# Mutating an antibody Fv against a Streptomyces DUF6233 domain-containing protein

The target is a DUF6233 domain-containing protein from Streptomyces, possibly a single domain of it: MPPPEWLIERGLDRSSLVAVHTGDCWDPGKRQMPATREQARDAIRQQVPACSKCRPDTRLGLLE

The starting antibody Fv, numbered sequentially along each chain: VH: QITLKESGPTLVKPTQTLTLTCTFSGFSMSDDGVGVSWIRQPPGKALEWLALINNYDIRENNPSLKSRLTVTKDTSKNQVVLTMTNMDPVDTATYYCARSYGSTAFDYWGQGTLVTVSS VL: DIQMTQSPSSLSTSVGDRVTITCRASQGIINYLAWYQQKPGKAPKLLIYEASSLQSGVASRFSGSGSGTDFTFTISSLQPEDVATYFCQQNLSSSMTFGQGTKLEIK

Modelled complex:
């Protein structure tokens, strides 16, 4: 089964969004959910932080 | 209670392939945020990280050793396996497996197994 | 690879003293640094993660601070059971690296 292309880390309430990760992030945090490219882009547009380790903002071609 | 234990040969000859198994309990490789790494420590020397595998089957190898290392997991058996080819006496070390969870600091370690590479 | 350099390499001090160990990264690692304690013949024990967060079950006399390239580990009042080697580890990159260690002894 292929890994997801993107992951979104959720807060303790499992509804708030804490960080966006690439699907190959080696440290994607807790409470991960798989995401599509467009879901990852939308989260960053809504100012969900991009992971500093895997830099999904760079891979998505988005500037802060 | 979270535990990890390394198993495999304690003596290998130069050029042989080492296979080590990490068997753990108290967590699953299907758990969100879980990773398992292999780390070694030559006698009296610094720790050296070797490889990791996480819950999404993402694998990373130490680039200085990358062609020699393979890491795999068997989630149903709670096992992670390291294979290291072309062993040399300089590879003599205690080999550990260690868990990370949520953050990539290693919060639980196995007791370690000394692997001696000698003729 | 990100190189981690610890100072000092060894330290001998008295019970009750404040102990300070430093760790320097060859490039910025934000706060992605952990500190470990290792006693002879034993596996490492995680004390501090993310530079300053105390691991569950670890005594409050242990602390960490710093960000970027310069990090400090402190034992506020040394106890006899703290005799060990201490080392830092960066986890900003997946090629994780460890400091060479600081051997702590009691006079």
């Amino acid at each position: 089964m292929p890994p997801p292309e993107w992951l979104i880390e959720r807060g303790l309430d499992r509804s708030s969004l804490v960080a966006v990760h690439t699907g190959d992030c080696w440290d994607p945090g807790k409470r991960q959910m798989p995401a599509t490219r467009e879901q990852a882009r939308d989260a960053i547009r809504q100012q969900v932080p991009a992971c500093s380790k895997c830099r999904p903002d760079t891979r998505l071609g988005l500037l802060e | 209670q979270i535990t990890l234990k390394e198993s495999g040969p304690t003596l290998v000859k130069p050029t042989q392939t080492l296979t080590l198994t990490c068997t753990f309990s108290g967590f699953s490789m299907s758990d969100d945020g879980v990773g398992v790494s292999w780390i070694r420590q030559p006698p009296g020397k610094a720790l050296e990280w070797l490889a990791l595998i996480n819950n999404y089957d993402i694998r990373e190898n130490n680039p200085s050793l990358k062609s020699r290392l393979t890491v795999t997991k068997d989630t149903s058996k709670n096992q992670v396996v390291l294979t290291m080819t072309n062993m040399d006496p300089v590879d003599t070390a205690t080999y550990y497996c260690a868990r990370s969870y949520g953050s990539t600091a290693f919060d639980y370690w196995g007791q370690g197994t000394l692997v001696t590479v000698s003729s | 690879d990100i190189q981690m350099t610890q100072s000092p390499s060894s330290l001998s001090t008295s019970v009750g003293d404040r102990v300070t160990i430093t760790c320097r990264a060859s490039q910025g690692i934000i706060n992605y640094l952990a500190w470990y304690q290792q006693k002879p013949g034993k596996a490492p024990k995680l004390l501090i993660y993310e530079a300053s967060s105390l691991q569950s079950g670890v005594a409050s006399r242990f602390s960490g601070s710093g960000s970027g390239t310069d990090f400090t580990f402190t034992i506020s009042s040394l106890q006899p059971e703290d005799v060990a080697t201490y080392f830092c580890q960066q986890n900003l990159s997946s090629s994780m690296t460890f400091g060479q260690g600081t051997k702590l002894e009691i006079k």

All structures and all effects of mutations described here are computed predictions rather than measurements.

## Design 1: heavy Tyr56→Asn

Heavy Tyr56, in CDR-H2, rests against the target's Leu7 and Gln32. With asparagine there, the design is predicted to bind worse than the starting antibody, which remains the baseline. No reliable binding arrangement emerges, so there are no new contacts to inspect. A small polar amide probably covers Leu7 less well than a ring does.

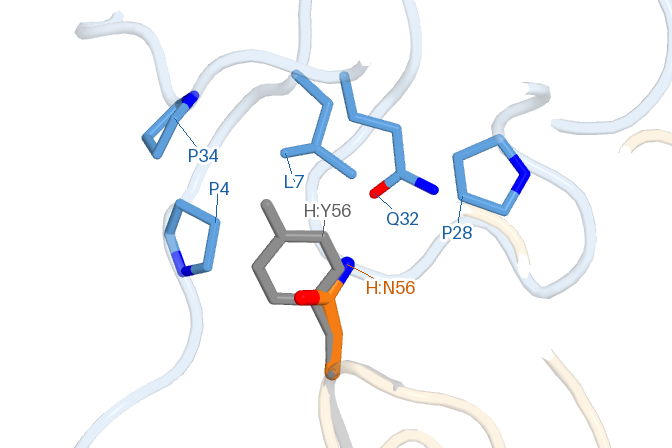
Heavy Tyr56→Asn overlaid on the baseline pose, with the old side chain gray, the new one orange, and target residues including Leu7 and Gln32 blue. Dashes in these pictures mark polar contacts in a single prediction; the text goes by what most predictions agree on, which may be fewer bonds.

## Design 2: heavy Ile58→Ser

Further along CDR-H2, heavy Ile58 lies against the target's Asp24. The mutation to serine is computed to be unfavorable, and the antibody's placement becomes uncertain. Although a hydroxyl could hydrogen-bond to aspartate, the nonpolar bulk of isoleucine may matter more here.

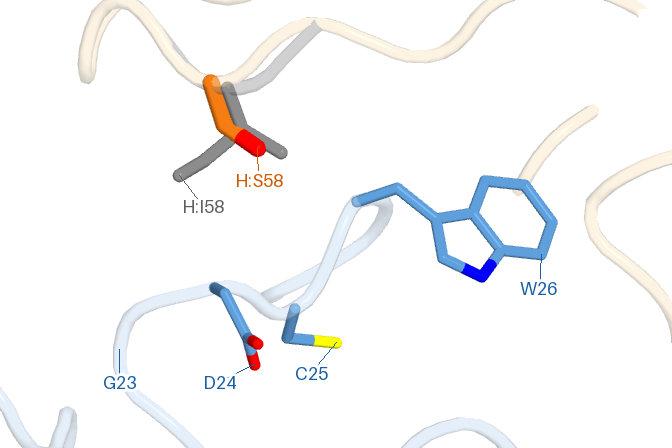
Heavy Ile58→Ser overlaid on the baseline pose, near target Asp24 and Trp26.

## Design 3: light Met96→Asp

Light Met96, in CDR-L3, contacts the target's Trp26. The aspartate design is predicted to bind worse and has no dependable pose. Methionine is flexible and fits well against aromatic rings, whereas a carboxylate would likely give up water without finding a compensating partner.

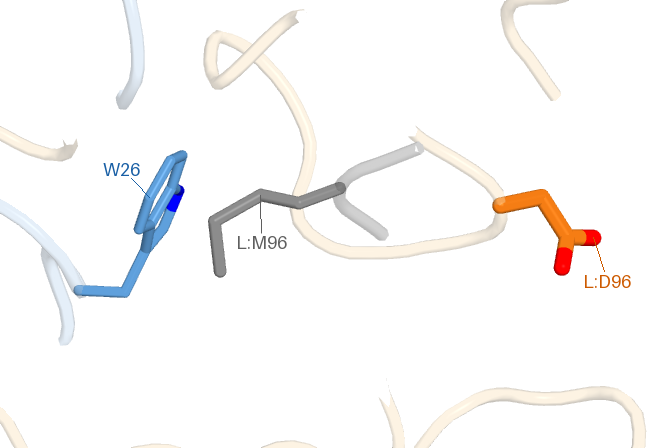
Light Met96→Asp overlaid on the baseline pose, beside target Trp26.

## Design 4: heavy Tyr56→Ala

This mutation trims the ring that meets target Leu7 and Gln32 down to a methyl group. It is computed to be unfavorable, leaving the complex poorly defined. Since alanine adds no polar group, lost bulk is a plausible explanation for both this result and the one with asparagine.

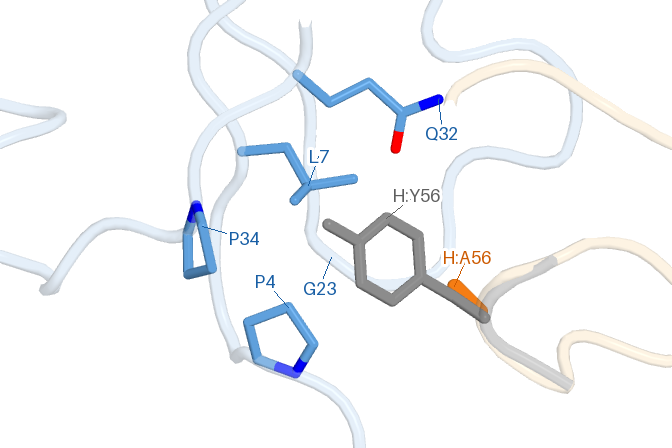
Heavy Tyr56→Ala overlaid on the baseline pose, with target Pro4, Leu7 and Gln32.

## Design 5: heavy Gly33→Arg + light Ser93→Asn

Heavy Gly33, in CDR-H1, grazes target Gly29 and Gln32, while light Ser93, in CDR-L3, just reaches target Trp26. Predicted binding is worse for the pair, and the antibody cannot be placed with confidence. Arginine may be too large for the glycine site, but either mutation could be responsible.

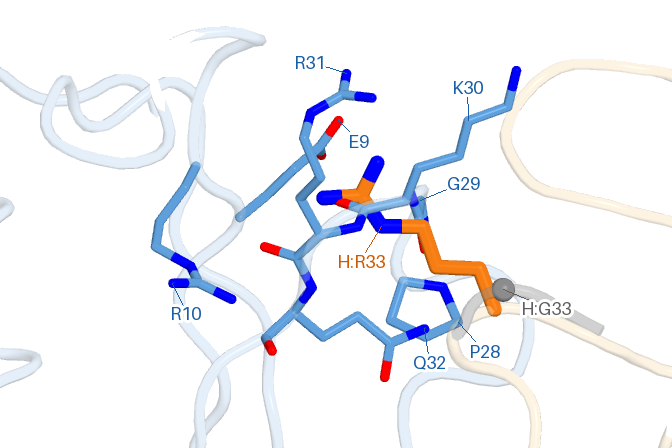
Heavy Gly33→Arg overlaid on the baseline pose, near target Gly29, Lys30 and Gln32.

## Design 6: heavy Ile58→Val + heavy Glu60→Arg

Both positions are in CDR-H2, where Ile58 contacts target Asp24 and Glu60 brushes target Trp26. The design is predicted to bind better and becomes the baseline.

Heavy Val58 touches both Asp24 and Trp26 of the target, and heavy Arg60 hydrogen-bonds to the backbone of that aspartate. Valine keeps the branched, nonpolar character that serine lacks, and a positive charge should suit an acidic neighbor better than a negative one. Their separate contributions are unknown.

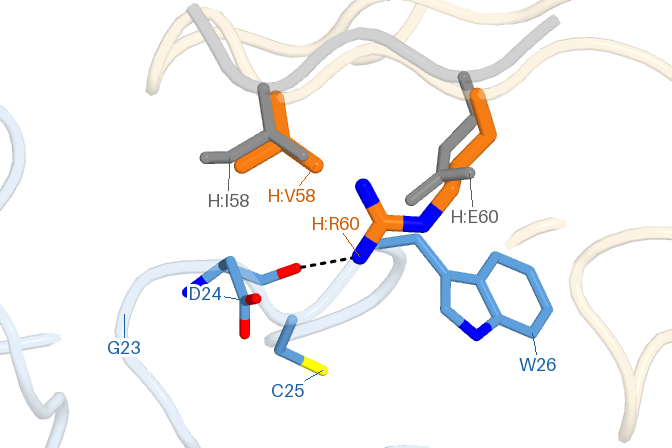
Heavy Ile58→Val + heavy Glu60→Arg, with target Gly23 through Trp26.

## Design 7: heavy Arg60→Gly + heavy Ser103→Arg

Heavy Arg60 holds the backbone of target Asp24, and heavy Ser103, in CDR-H3, makes marginal contact with target Asp27. Together the mutations are computed to be unfavorable. Heavy Gly60 has no lasting contact, while heavy Arg103 forms a salt bridge with target Glu9. That bridge may not repay the lost hydrogen bond, or the larger residue may carry a cost of its own.

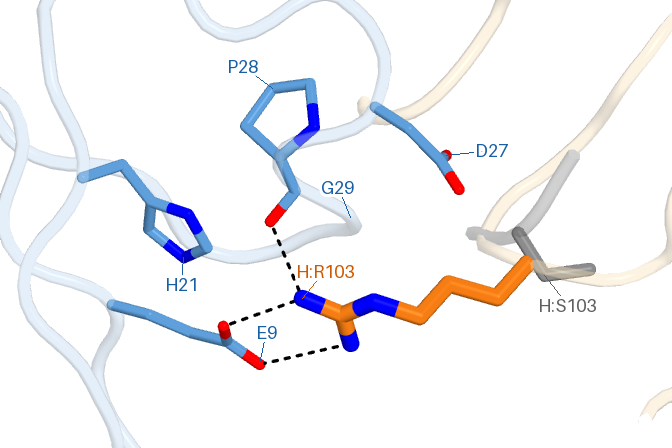
Heavy Ser103→Arg, with target residues including Glu9 and Asp27.

## Design 8: heavy Leu52→Ile + heavy Val58→Lys

Heavy Leu52 and Val58, both in CDR-H2, sit against target Trp26, and the valine also meets target Asp24. This design is predicted to bind far worse, with no trustworthy pose. Isoleucine branches closer to the backbone than leucine, and lysine adds length and charge. Either could disturb the fit around the tryptophan.

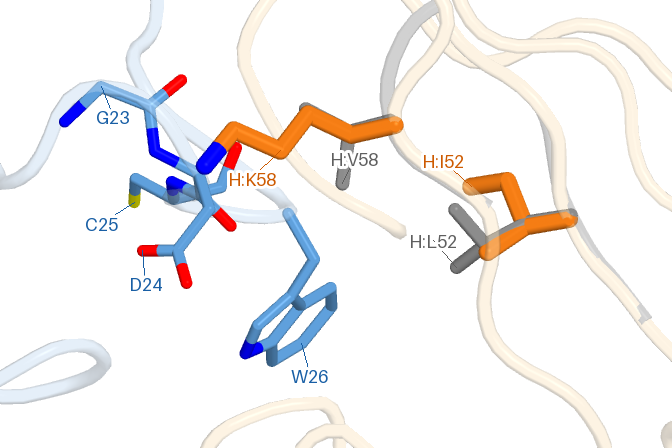
Heavy Leu52→Ile + heavy Val58→Lys overlaid on the baseline pose, near target Asp24 and Trp26.

## Design 9: heavy Gly35→Ile

Heavy Gly35, in CDR-H1, makes no consistent contact with the target. Isoleucine here is computed to be strongly favorable and joins the baseline.

The new side chain lies against target Trp26 and Asp27, probably filling space that glycine leaves empty. Nearby contacts also shift. Heavy Gly33 gains a backbone-to-backbone hydrogen bond with target Gly29, heavy Asp32 moves its hydrogen bond from the backbone of target Arg31 to that of Gln32, and heavy Tyr56 reaches target Pro4. Part of the benefit may therefore come from better seating of the loops.

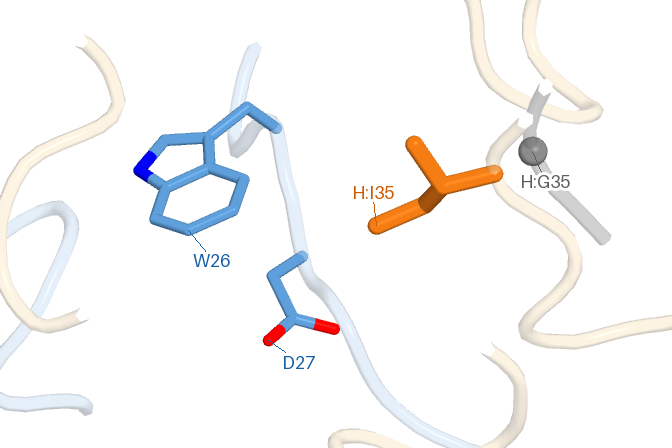
Heavy Gly35→Ile, with target Trp26 and Asp27.

## Design 10: heavy Tyr101→Phe + light Ser94→Thr

Heavy Tyr101, in CDR-H3, leans on target Lys30, and light Ser94, in CDR-L3, touches target Trp26. The combination is predicted to bind worse.

Light Thr94 keeps its contact, but heavy Phe101 loses hold of the target. The shifts at heavy positions 32, 33 and 56 seen in Design 9 reverse, although heavy Arg60 gains a salt bridge with target Asp24. The tyrosine hydroxyl may help position its ring, but threonine's extra methyl could also be at fault.

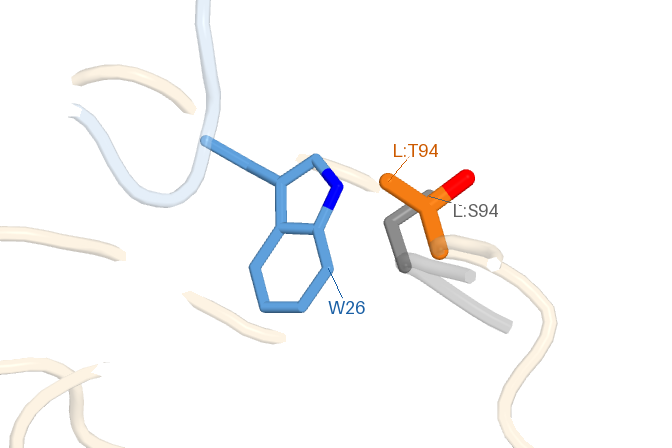
Light Ser94→Thr, beside target Trp26.

## Design 11: heavy Tyr56→Asp

In the current baseline, heavy Tyr56 contacts target Pro4, Leu7 and Gln32. Aspartate is computed to be strongly unfavorable, and no convincing arrangement of the complex remains. It likely pays twice, by removing bulk and by bringing charge to a largely nonpolar patch.

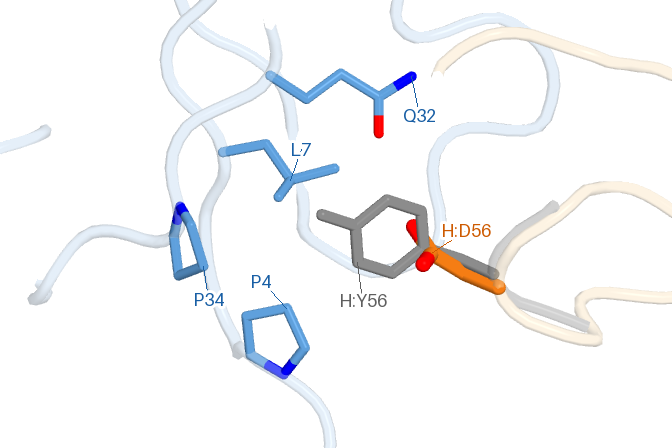
Heavy Tyr56→Asp overlaid on the baseline pose, with target Pro4, Leu7, Gln32 and Pro34.

## Design 12: heavy Leu52→Trp

Here a large aromatic ring replaces the leucine that supports target Trp26. Predicted binding is far worse.

Heavy Trp52 contacts target Asp24 and Trp26, and its CDR-H2 neighbors add contacts with target Pro3, Asp24 and Pro34. However, heavy Ile35 leaves target Asp27, and CDR-H1 loses its hydrogen bonds to the backbone of target Gly29 and Gln32. The ring seems to shift the target toward one loop at the expense of another.

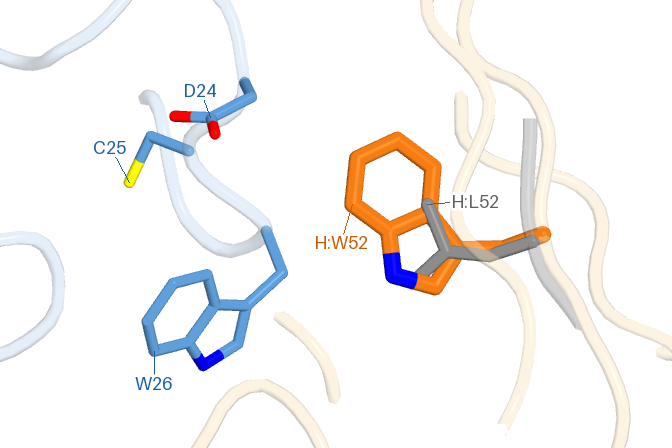
Heavy Leu52→Trp, with the baseline antibody overlaid on the new pose near target Asp24, Cys25 and Trp26.

## Design 13: heavy Gly33→His

The backbone of heavy Gly33 hydrogen-bonds to that of target Gly29. With histidine, the design is predicted to bind far worse. Heavy His33 touches target Lys30, but the backbone bond disappears and heavy Tyr56 loses target Gln32. Having no side chain probably lets glycine bring the backbones close, which would also fit the arginine result in Design 5.

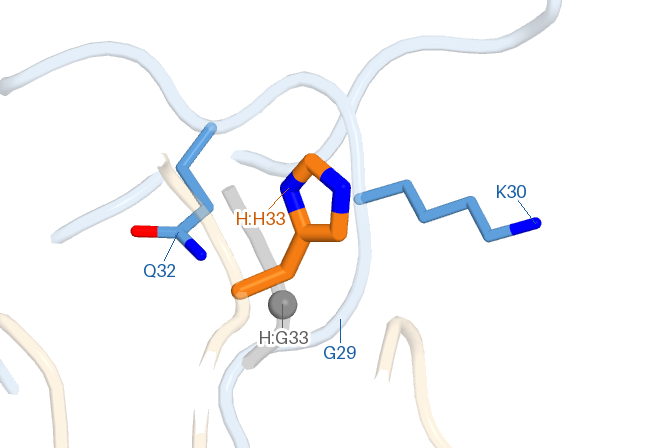
Heavy Gly33→His, with target Gly29, Lys30 and Gln32.

## Design 14: heavy Tyr56→Leu

An aliphatic side chain replaces the ring that covers target Pro4, Leu7 and Gln32. The mutation is computed to be favorable and is carried into the baseline.

Heavy Leu56 only skims target Leu7, Gly23, Pro28 and Gln32, so the contacts do not explain the gain. Set beside asparagine, alanine and aspartate, it suggests that the site prefers a sizable hydrophobic residue, which need not be aromatic.

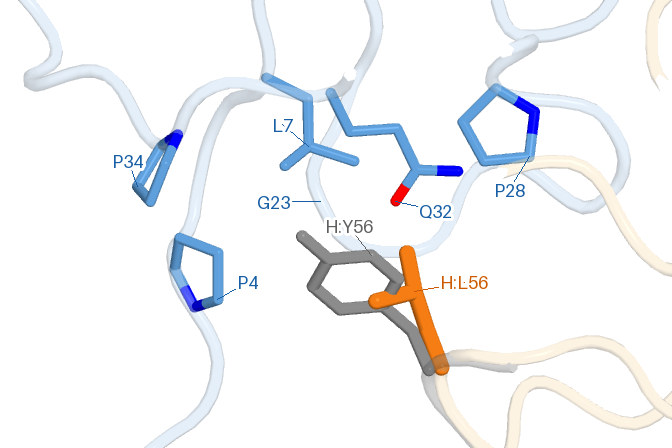
Heavy Tyr56→Leu, with target residues including Leu7, Gly23, Pro28 and Gln32.

## Design 15: light Ser53→Thr

Light Ser53, in CDR-L2, has no persistent contact with the target. Threonine leaves predicted binding about the same, so the baseline keeps serine. The new residue does not engage the target either, which is presumably why an added methyl matters little.

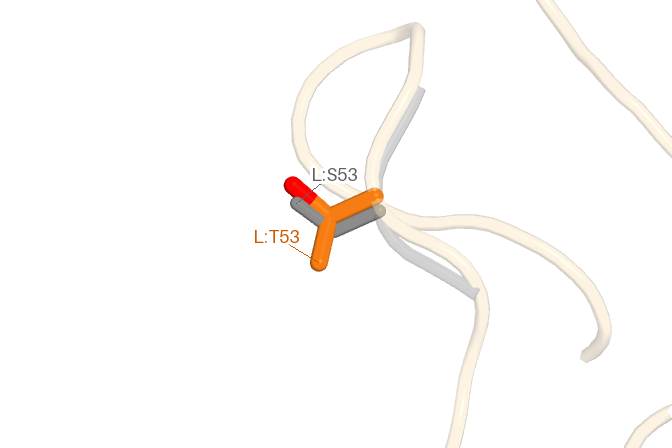
Light Ser53→Thr, with no target residue near enough to be drawn.

## Design 16: heavy Asp32→Ser

Heavy Asp32, in CDR-H1, nestles against target Lys30 and Gln32 and hydrogen-bonds to the latter's backbone. Serine is computed to be unfavorable.

It bonds instead to target Arg31 through the backbone and to target Gln32 through the side chain. Meanwhile, heavy Gly33 loses its hydrogen bond to target Gly29, and heavy Asn55 loses its bond to target Gln32. The shorter residue may find its partners only by displacing its neighbors.

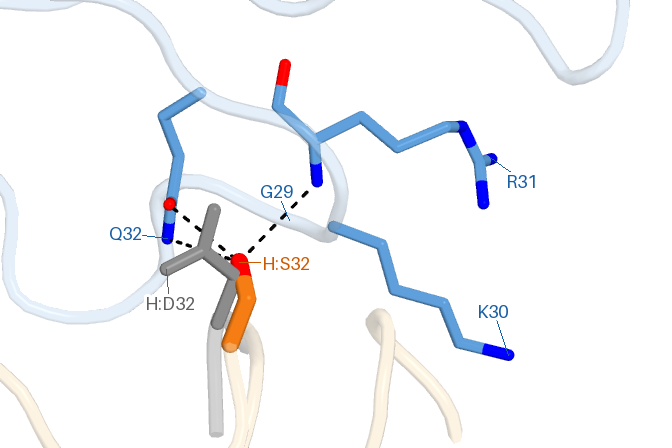
Heavy Asp32→Ser, with target Gly29 through Gln32.

## Design 17: heavy Asp32→His

The same aspartate, lying against target Lys30 and Gln32, now becomes histidine. This design is predicted to bind about as well as the baseline, which keeps aspartate. Heavy His32 reproduces both the packing and the hydrogen bond to the backbone of target Gln32, suggesting that this geometry matters more than negative charge.

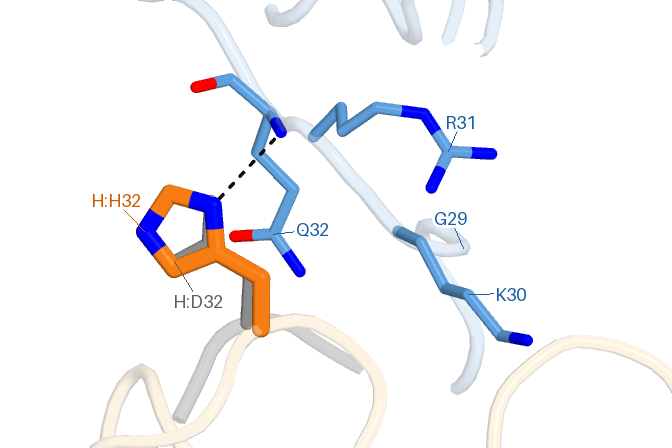
Heavy Asp32→His, with target Gly29 through Gln32.

## Design 18: heavy Ile35→Lys

Heavy Ile35 sits against target Trp26 and Asp27. The lysine design is predicted to bind worse.

Heavy Lys35 still touches the tryptophan and forms a salt bridge with target Asp27, while heavy Arg60 gains one with target Asp24. Yet heavy Gly33 loses its bond to target Gly29, and heavy Asp32 trades its packing and backbone bond at target Gln32 for other hydrogen bonds. The charge pairs apparently cannot replace isoleucine's compact fit and the loop arrangement that accompanies it.

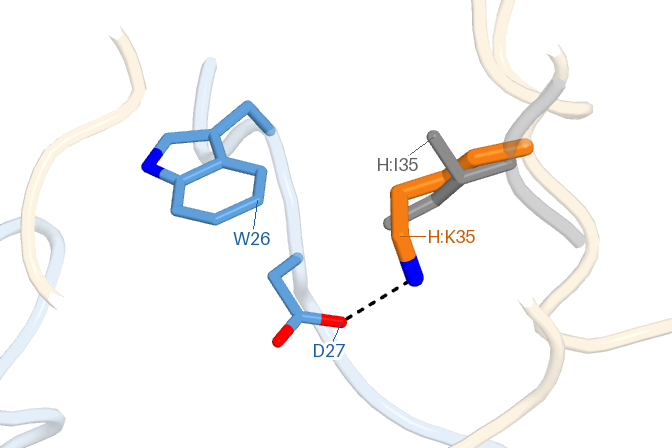
Heavy Ile35→Lys, with target Trp26 and Asp27.

## The final design

The best overall is Design 14, carrying heavy Gly35→Ile + heavy Tyr56→Leu + heavy Ile58→Val + heavy Glu60→Arg. It is predicted to bind far better than the starting antibody, and its interface is modelled with confidence.

Its sequence is: VH: QITLKESGPTLVKPTQTLTLTCTFSGFSMSDDGVIVSWIRQPPGKALEWLALINNLDVRRNNPSLKSRLTVTKDTSKNQVVLTMTNMDPVDTATYYCARSYGSTAFDYWGQGTLVTVSS VL: DIQMTQSPSSLSTSVGDRVTITCRASQGIINYLAWYQQKPGKAPKLLIYEASSLQSGVASRFSGSGSGTDFTFTISSLQPEDVATYFCQQNLSSSMTFGQGTKLEIK

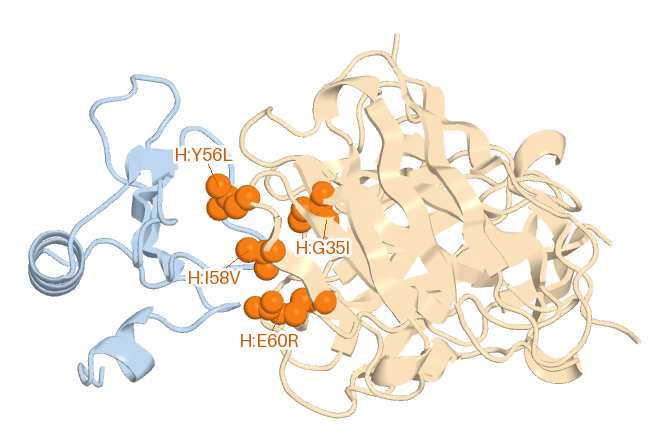
The whole final complex, with the target pale blue, the antibody pale orange, and side chains that differ from the start as orange spheres.

## What this target wants from a binder

The predictions favor a snug, mostly nonpolar surround for target Trp26, formed by heavy Ile35, Leu52 and Val58 with light Ser94 and Met96. Isoleucine at heavy 35 gives the clearest gain. Nearby, heavy 56 favors a substantial hydrophobic side chain, with leucine the best of those tried.

Around this core, the favored designs hydrogen-bond to the target's backbone: heavy Gly33 to Gly29, heavy Asp32 or His32 to Gln32, heavy Asn54 to Cys25 and Trp26, and heavy Arg60 to Asp24. Heavy Asn55 bonds to target Gln32, heavy Tyr101 meets target Lys30, light Tyr32 and Asn91 engage target Lys53, and light Leu92 touches target Ser52. Of all these, only heavy 32 and 33 are tested by single mutations.

The predictions argue against small or charged residues at heavy 56, serine at heavy 32 or 58, tryptophan at heavy 52, a bulky replacement for heavy Gly33, and charged side chains packed against target Trp26. They also disfavor gaining salt bridges or extra contacts at the cost of the hydrogen bonds between CDR-H1 and the target's backbone.